Nanobody replacements at the surface of CheW

The nanobody studied here covers a patch of strands, loops and a short helix on CheW, a chemotaxis protein from a Bacillota bacterium. Hydrophobic side chains lie among polar and charged ones across this surface.

Target sequence: MERLTKNRQVVIFKLGEKEYGIPILSVQEIIRPQSPTKLPNSPGFIRGIISLRGKVIPIIDLAQRFGIMASSATYERRYIVIEVRGNTVGIIVDSVSEVLAVVDDNIKPPVENLGFFDTRYISGILTRDEGLVILIDIEKIFLEDELLALQEAGTETQEP

Starting nanobody: QVQLVESGGGVVQPGRSLRLSCAASGSTFNIAIMGWYRQAPGKQRELVASIRIKSGDTNYADSVKGRFTISRDNSKNTMYLQMNSLKPEDTAVYYCYAIQRDYESATPFTLRIYWGQGTQVTVSS

Backbone model:
Amino acid sequence: MERLTKNRQVVIFKLGEKEYGIPILSVQEIIRPQSPTKLPNSPGFIRGIISLRGKVIPIIDLAQRFGIMASSATYERRYIVIEVRGNTVGIIVDSVSEVLAVVDDNIKPPVENLGFFDTRYISGILTRDEGLVILIDIEKIFLEDELLALQEAGTETQEP
Amino acid sequence: QVQLVESGGGVVQPGRSLRLSCAASGSTFNIAIMGWYRQAPGKQRELVASIRIKSGDTNYADSVKGRFTISRDNSKNTMYLQMNSLKPEDTAVYYCYAIQRDYESATPFTLRIYWGQGTQVTVSS
């Protein structure tokens, strides 16, 4: 049975009181926040856009997307720049704690009814000494119309 | 910026060995982790091996344990993957990667992830 650990690496971050994880393969970088430029008529979860080395990147309020009260402390806030179905976006998180190698045996399927949290975004629950980490399937957190909005925000990059 | 250049890929018969190299250049300060992922046709990219630069701790996928060895040469900013006893299922594009922290003493956790262009390894008779 001990097919040894399949090592995958996740970035662990906080939204409010809870820890979440996303695959490192989806992460391009983690940066300090920059003030986003607000876009009129955008969905509320799109906080605005930033310029990162000449690329226009929409910034997503992930806590708002999940209906979670974000931490009021701002010093530890980070943007995690990820790729979702060909779109580069930055997600606002309250802090980033580590890059962790995890084994599939420590990942449990999502339990039903995590309270107010929509389990469709959850790919698994990682159990560790510090508590539970909710593993997020970033491919499922956006609806089709939300992806169109992200694509439109991202198309403001330089064109000849 | 960090540039990663892989080399050492090729076509070999099963049971033979290859040694991949990954040369890092540019602003290479504060690289915390280096390693290798691979992607076979039609499959997702998967971790093969990694090394934490400070501690030297290594990590290997089960499918390569005992056959592959990751190592590095600090004097040349080069990482190696020695691949012994190669099997057809090792056929893939192998990508070097590096995780660099943006080092400022007052700035909490930031990082950037760099990928090489990939080098093809084909194991077939």
């Amino acid at each position: 049975m001990e097919r040894l650990t399949k090592n995958r690496q996740v970035v662990i971050f906080k939204l409010g009181e809870k820890e979440y994880g996303i695959p490192i393969l989806s992460v391009q970088e983690i940066i300090r926040p920059q003030s986003p430029t607000k876009l009129p008529n955008s969905p509320g979860f799109i906080r605005g856009i930033i310029s990162l080395r000449g690329k226009v990147i929409p910034i997503i309020d992930l806590a708002q997307r999940f209906g979670i009260m974000a931490s009021s402390a701002t010093y530890e806030r980070r943007y995690i720049v990820i790729e979702v179905r060909g779109n580069t976006v930055g997600i606002i998180v309250d802090s980033v704690s580590e890059v962790l190698a995890v084994v599939d045996d420590n990942i449990k399927p999502p339990v039903e009814n995590l309270g107010f949290f929509d389990t469709r975004y959850i790919s698994g629950i990682l159990t560790r000494d510090e508590g539970l980490v909710i593993l997020i399937d970033i491919e499922k957190i956006f609806l089709e119309d939300e992806l169109l909005a992200l694509q439109e925000a991202g198309t403001e990059t330089q064109e000849p | 910026q960090v540039q990663l250049v892989e080399s050492g890929g090729g076509v070999v018969q099963p049971g033979r060995s290859l040694r991949l190299s990954c040369a890092a250049s540019g602003s290479t300060f504060n690289i915390a982790i280096m390693g290798w992922y691979r992607q076979a046709p039609g499959k997702q990219r998967e971790l093969v091996a990694s090394i934490r630069i400070k501690s030297g701790d290594t990590n290997y996928a089960d499918s390569v344990k005992g056959r592959f060895t990751i190592s590095r040469d600090n004097s040349k900013n080069t990482m190696y993957l020695q691949m012994n006893s190669l099997k057809p299922e090792d056929t893939a594009v192998y990508y070097c990667y590096a995780i660099q922290r943006d080092y400022e003493s007052a700035t909490p956790f930031t990082l950037r992830i760099y990928w090489g262009q990939g080098t093809q390894v084909t194991v077939s008779s």

Numbering runs sequentially along each chain rather than by an antibody scheme. The binder's CDR3 pairs its backbone with target Gln28 and Ile30, while its framework reaches target Asn7, Gln9 and Leu25. All structures here are predicted, and every verdict on binding is computed from them, not measured. Each mutant carries replacements in the binder and is compared with the template, the best design so far.

1. Q: What does I113V, in CDR3, do to the starting design?

A: The modelled interface improves, and this mutant becomes the template. Like isoleucine, Val113 rests against target Ile24 and Val27 and makes a backbone hydrogen bond with Gln28, but it also packs against Gln28. The shorter branched side chain may fit this spot more comfortably.

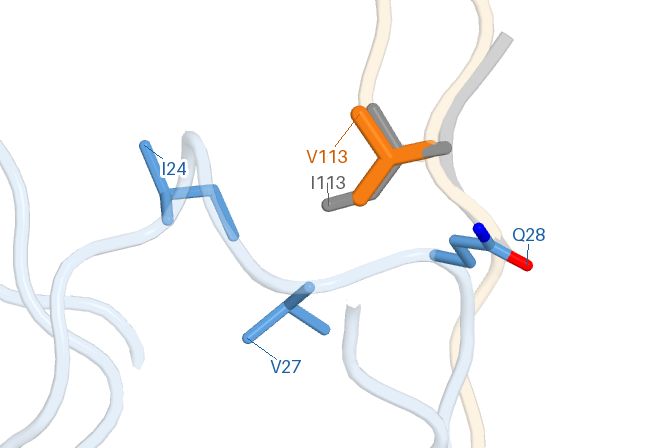
I113V beside target Ile24, Val27 and Gln28, with the old side chain gray, the new one orange and target residues blue. Each close-up shows one of several predicted models, with close polar atoms joined by dashes; some don't hold up in repeat predictions, and the text doesn't count them.

2. Q: How do the CDR3 replacements L111I and V113A fare together?

A: The predicted effect is strongly negative, so the template stays. No reliable pose emerges. In the template, Leu111 lies against target Glu29 and Ile30, and Val113 against Ile24, Val27 and Gln28. Moving a branch point or trimming a side chain could spoil that fit, but the two effects cannot be separated.

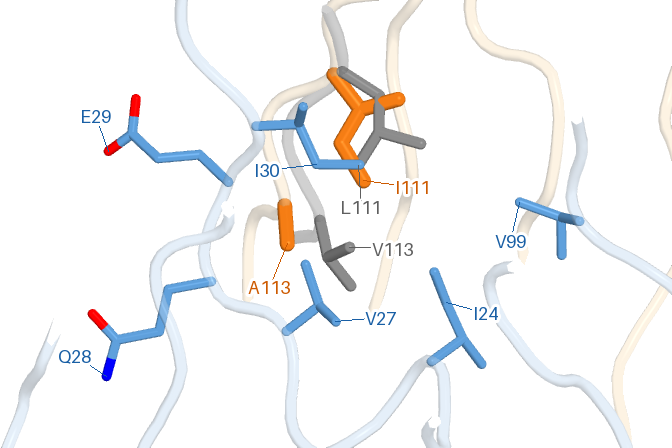
L111I and V113A with target Ile24, Val27, Gln28, Glu29, Ile30 and Val99.

3. Q: What follows from combining Y97E and L111M in CDR3?

A: This mutant is a better predicted binder, and both replacements are kept. Met111 retains the backbone bond and packing with target Ile30 and trades Glu29 for Ile24 and Val99, hydrophobic partners that plausibly suit its flexible chain. Glu97 loses the tyrosine's hydrogen bond to target Gln9, while binder Tyr37 engages that residue and binder Leu47 gains a backbone bond with target Asn7. Neither replacement can be credited alone.

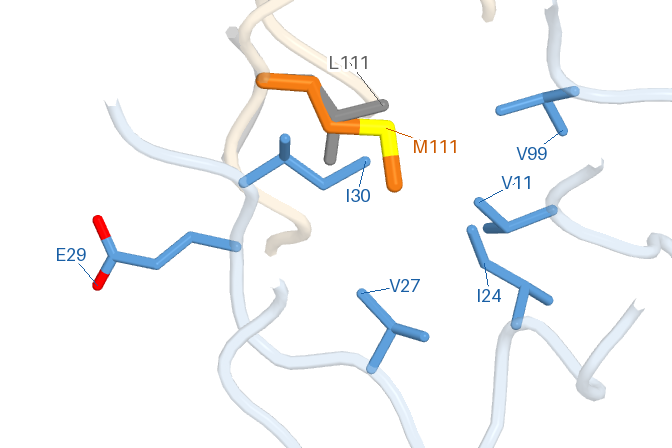
L111M among target Val11, Ile24, Val27, Ile30 and Val99.

4. Q: What is the effect of I99L with P108R, both in CDR3?

A: The pair is expected to enhance affinity and joins the template. Binder Leu99 keeps contact with target Ile24 and adds Val99. Arg108 lies against target Tyr75 and Glu76, though it loses proline's backbone bond to Arg78 and brings a like charge near it. Salt bridges appear from binder Arg52 and Arg101 to target Glu98, and from binder Glu104 to target Arg32. The gain may therefore reflect a wider resettling of the loops.

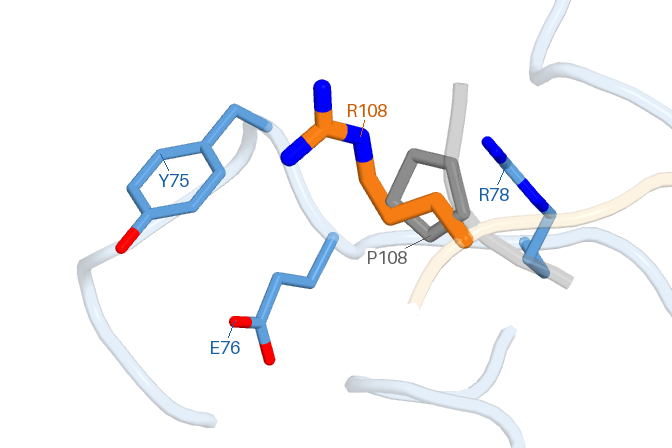
P108R beside target Tyr75, Glu76 and Arg78.

5. Q: How does the template respond to L99T and R112Q in CDR3?

A: The modelled interface deteriorates sharply, and the mutant is discarded. It has no dependable pose. Threonine is smaller and more polar than the leucine that covers target Ile24 and Val99. Glutamine removes a positive charge that sits beside target Glu29, though also near Arg53. Either replacement could be responsible.

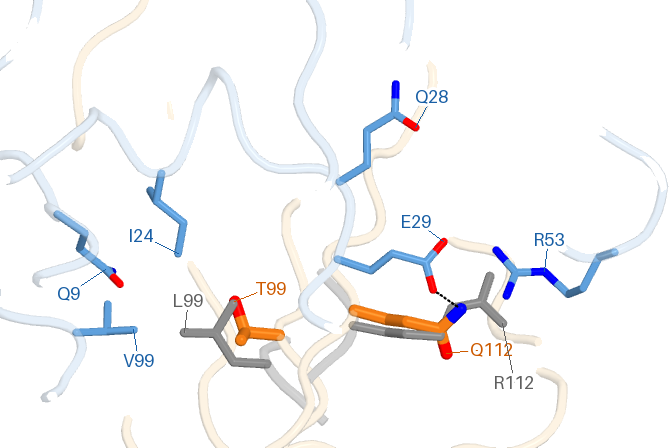
L99T and R112Q with target Ile24, Val99, Glu29 and Arg53.

6. Q: What happens with E97K and V113I in CDR3?

A: The result is a much poorer predicted binder, so neither is kept. Lys97 hydrogen-bonds to target Gln9, which the glutamate only grazes, but binder Tyr37 and Leu47 lose their packing there. Ile113 keeps the backbone bond with target Gln28 yet packs only against Ile24. This agrees with mutant 1, although the charge reversal may contribute too.

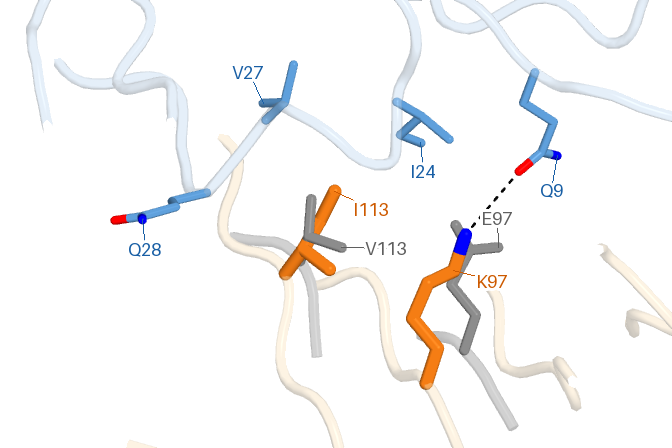
E97K and V113I near target Gln9, Ile24, Val27 and Gln28.

7. Q: What comes of R101M and M111L in CDR3?

A: Predicted binding is essentially unchanged, and the template stands. Binder Met101 cannot form arginine's salt bridge with target Glu98, and binder Arg52 loses its bridge too. Leu111 holds target Ile30 but no longer reaches Val99. New contacts, from binder Ile33 to target Val99 and binder Phe109 to target Ile30, may compensate.

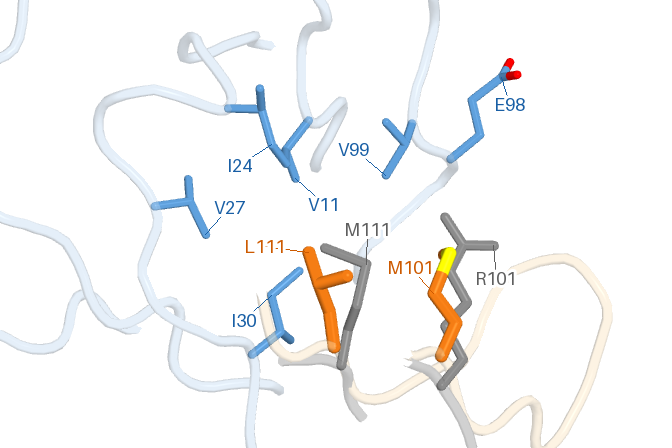
R101M and M111L with target Ile24, Ile30, Glu98 and Val99.

8. Q: How does S50V in CDR2 fare alongside M111R in CDR3?

A: A large reduction in affinity is expected, and both are dropped. The complex cannot be placed with confidence. Ser50 only brushes target Gln9 and Ala101, whereas Met111 sits against Ile30 and Val99. A charge among those hydrophobic residues is a plausible cause, though the valine is not tested alone.

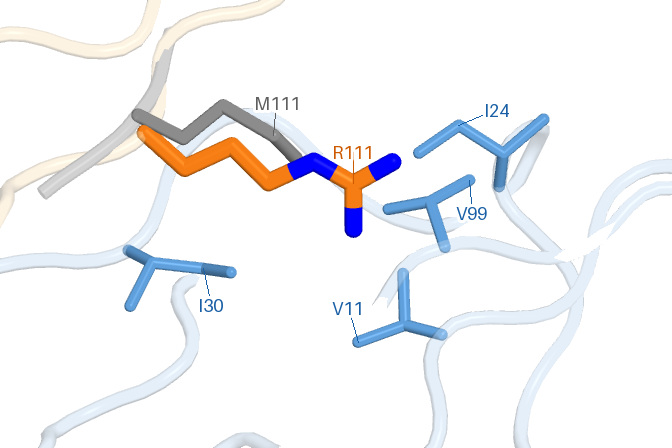
M111R laid onto the template's pose, near target Val11, Ile24, Ile30 and Val99.

9. Q: What does L99D, in CDR3, do by itself?

A: Its predicted effect is strongly negative, leaving the template in place. No convincing pose is found. Aspartate puts a short, charged side chain where leucine covers target Ile24 and Val99. Together with mutant 5, this suggests that the position needs a hydrophobic residue.

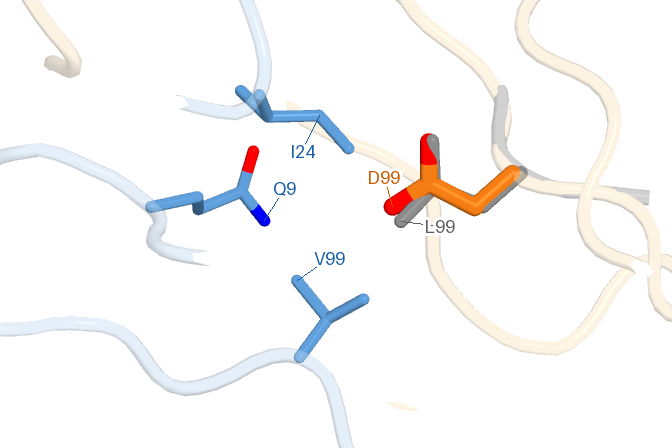
L99D laid onto the template's pose, near target Gln9, Ile24 and Val99.

10. Q: How does F109Q, in CDR3, affect the interface?

A: The modelled interface deteriorates, so phenylalanine stays. Gln109 still touches target Val96 and hydrogen-bonds to Glu76 and Arg78. However, binder Arg52 and Arg101 lose their salt bridges to target Glu98, and binder Arg108 leaves target Tyr75. Phenylalanine may hold the loop in a better arrangement, which the new polar bonds do not make up for.

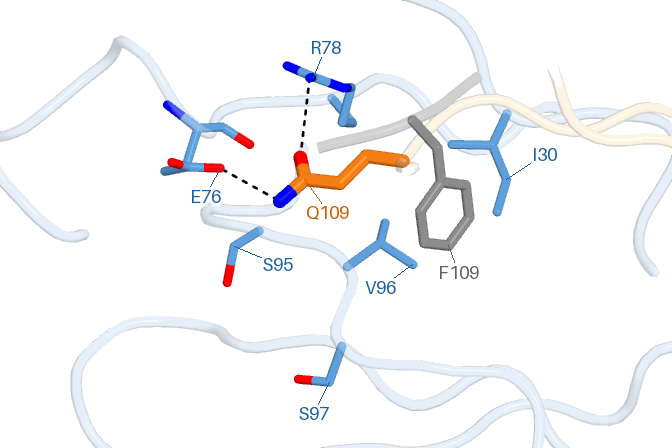
F109Q with target Glu76, Arg78 and Val96.

11. Q: What do E104Y and T110N do together in CDR3?

A: They are expected to reduce affinity and are not carried forward. Binder Glu104 forms salt bridges with target Arg32 and Arg78, whereas Tyr104 finds no stable partner. Asn110 keeps threonine's contact with target Ile31 and adds a hydrogen bond to Arg78. Losing the acid beside these arginines is a likely cost, though it is not isolated.

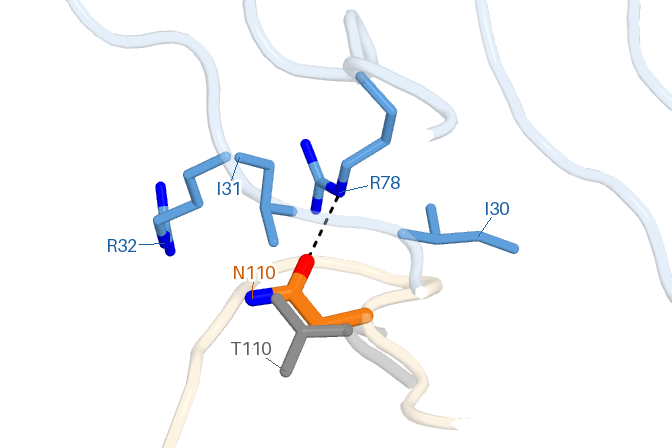
T110N with target Ile30, Ile31, Arg32 and Arg78.

12. Q: What results from S50R in CDR2 with F109Y in CDR3?

A: This is a poorer predicted binder, and the template is retained. Arg50 reaches further than serine, hydrogen-bonding to target Gln9 and the backbone of Val99. Tyr109 keeps phenylalanine's contacts and adds target Ile30, Ser97 and Glu98. Meanwhile binder Arg52 loses its salt bridge to target Glu98, and binder Tyr37 its packing on target Gln9. The added contacts may come at the expense of better ones.

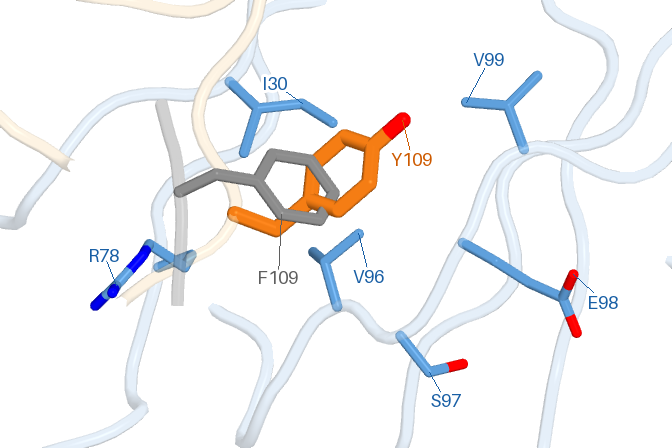
F109Y with target Ile30, Arg78, Val96, Ser97 and Glu98.

13. Q: How do T107A and T110F, in CDR3, compare with the template?

A: The modelled interface deteriorates greatly, and both are set aside. Ala107 gives up only a faint contact with target Val96. Phe110 leaves target Ile31 for Ile30 and Arg78, and the salt bridges to target Glu98 disappear. The bulky ring may displace the loop, but its share of the loss is uncertain.

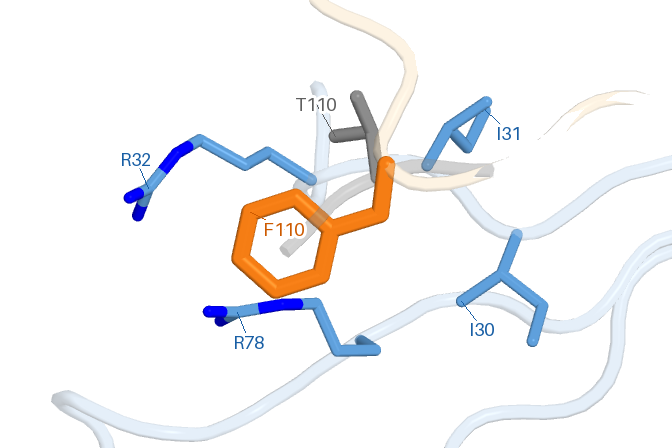
T110F with target Ile30, Ile31, Arg32 and Arg78.

14. Q: What is the effect of S50T and N59S in CDR2?

A: The predicted effect is about neutral, so the template carries on. Thr50 sits more firmly against target Gln9 than serine does, while Ser59 loosens asparagine's contact with target Ala101. Binder Leu47 picks up that alanine. These small shifts appear to balance.

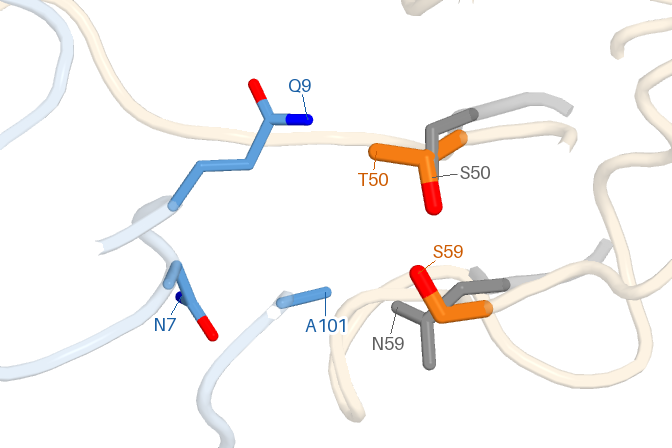
S50T and N59S near target Asn7, Gln9 and Ala101.

15. Q: What does S50R, in CDR2, do on its own?

A: It is expected to reduce affinity severely and is rejected. No trustworthy pose remains. Arginine may be too long for the space that serine occupies beside target Gln9 and Ala101. Mutant 12 does accommodate it with a smaller loss, and the contacts do not explain why Tyr109 would soften the effect.

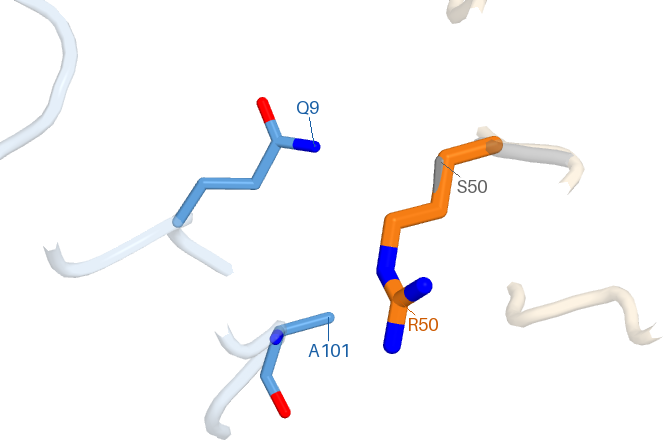
S50R laid onto the template's pose, near target Gln9 and Ala101.

The best design overall is mutant 4, which carries Y97E, I99L, P108R, L111M and I113V. It is a far better predicted binder than the starting design, and its interface is modelled with confidence.

Final nanobody: QVQLVESGGGVVQPGRSLRLSCAASGSTFNIAIMGWYRQAPGKQRELVASIRIKSGDTNYADSVKGRFTISRDNSKNTMYLQMNSLKPEDTAVYYCEALQRDYESATRFTMRVYWGQGTQVTVSS

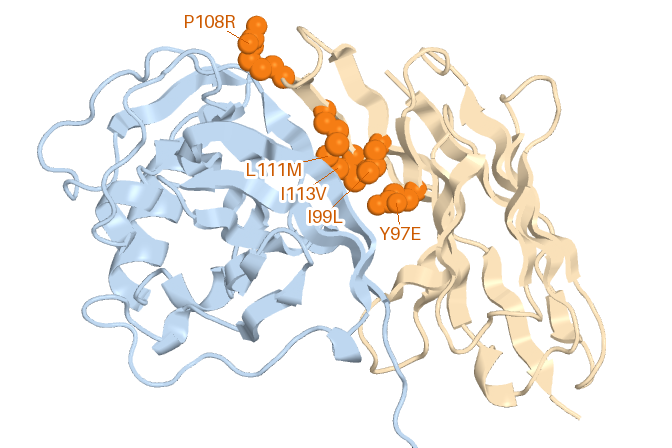
The final complex, with the target pale blue, the binder pale orange and side chains that differ from the start as orange spheres.

On this target, the predictions favor a CDR3 that pairs its backbone with target Gln28 and Ile30 and covers Ile24, Val27, Ile30 and Val99 with well-fitted hydrophobic side chains. In the binder, that means valine at 113, methionine or leucine at 111 and leucine at 99. Phenylalanine at 109 lies against target Val96, and threonine at 110 against Ile31.

Around this core, the favored design sets binder Glu104 against target Arg32 and Arg78, and binder Arg52 and Arg101 against target Glu98, although mutant 7 does without the Glu98 bridges at no clear cost. Binder Glu97 and Arg108 each arrive with another replacement, so their own value is unsettled. Framework residues Tyr37, Arg45, Leu47 and Trp115 cover target Asn7, Gln9 and Leu25, and binder position 50 appears to suit serine or threonine.

The predictions most clearly disfavor aspartate at binder position 99, arginine at 50 and glutamine at 109. Paired replacements also caution against threonine at 99, lysine at 97, isoleucine or arginine at 111, a bulky ring at 110 and removal of the acid at 104.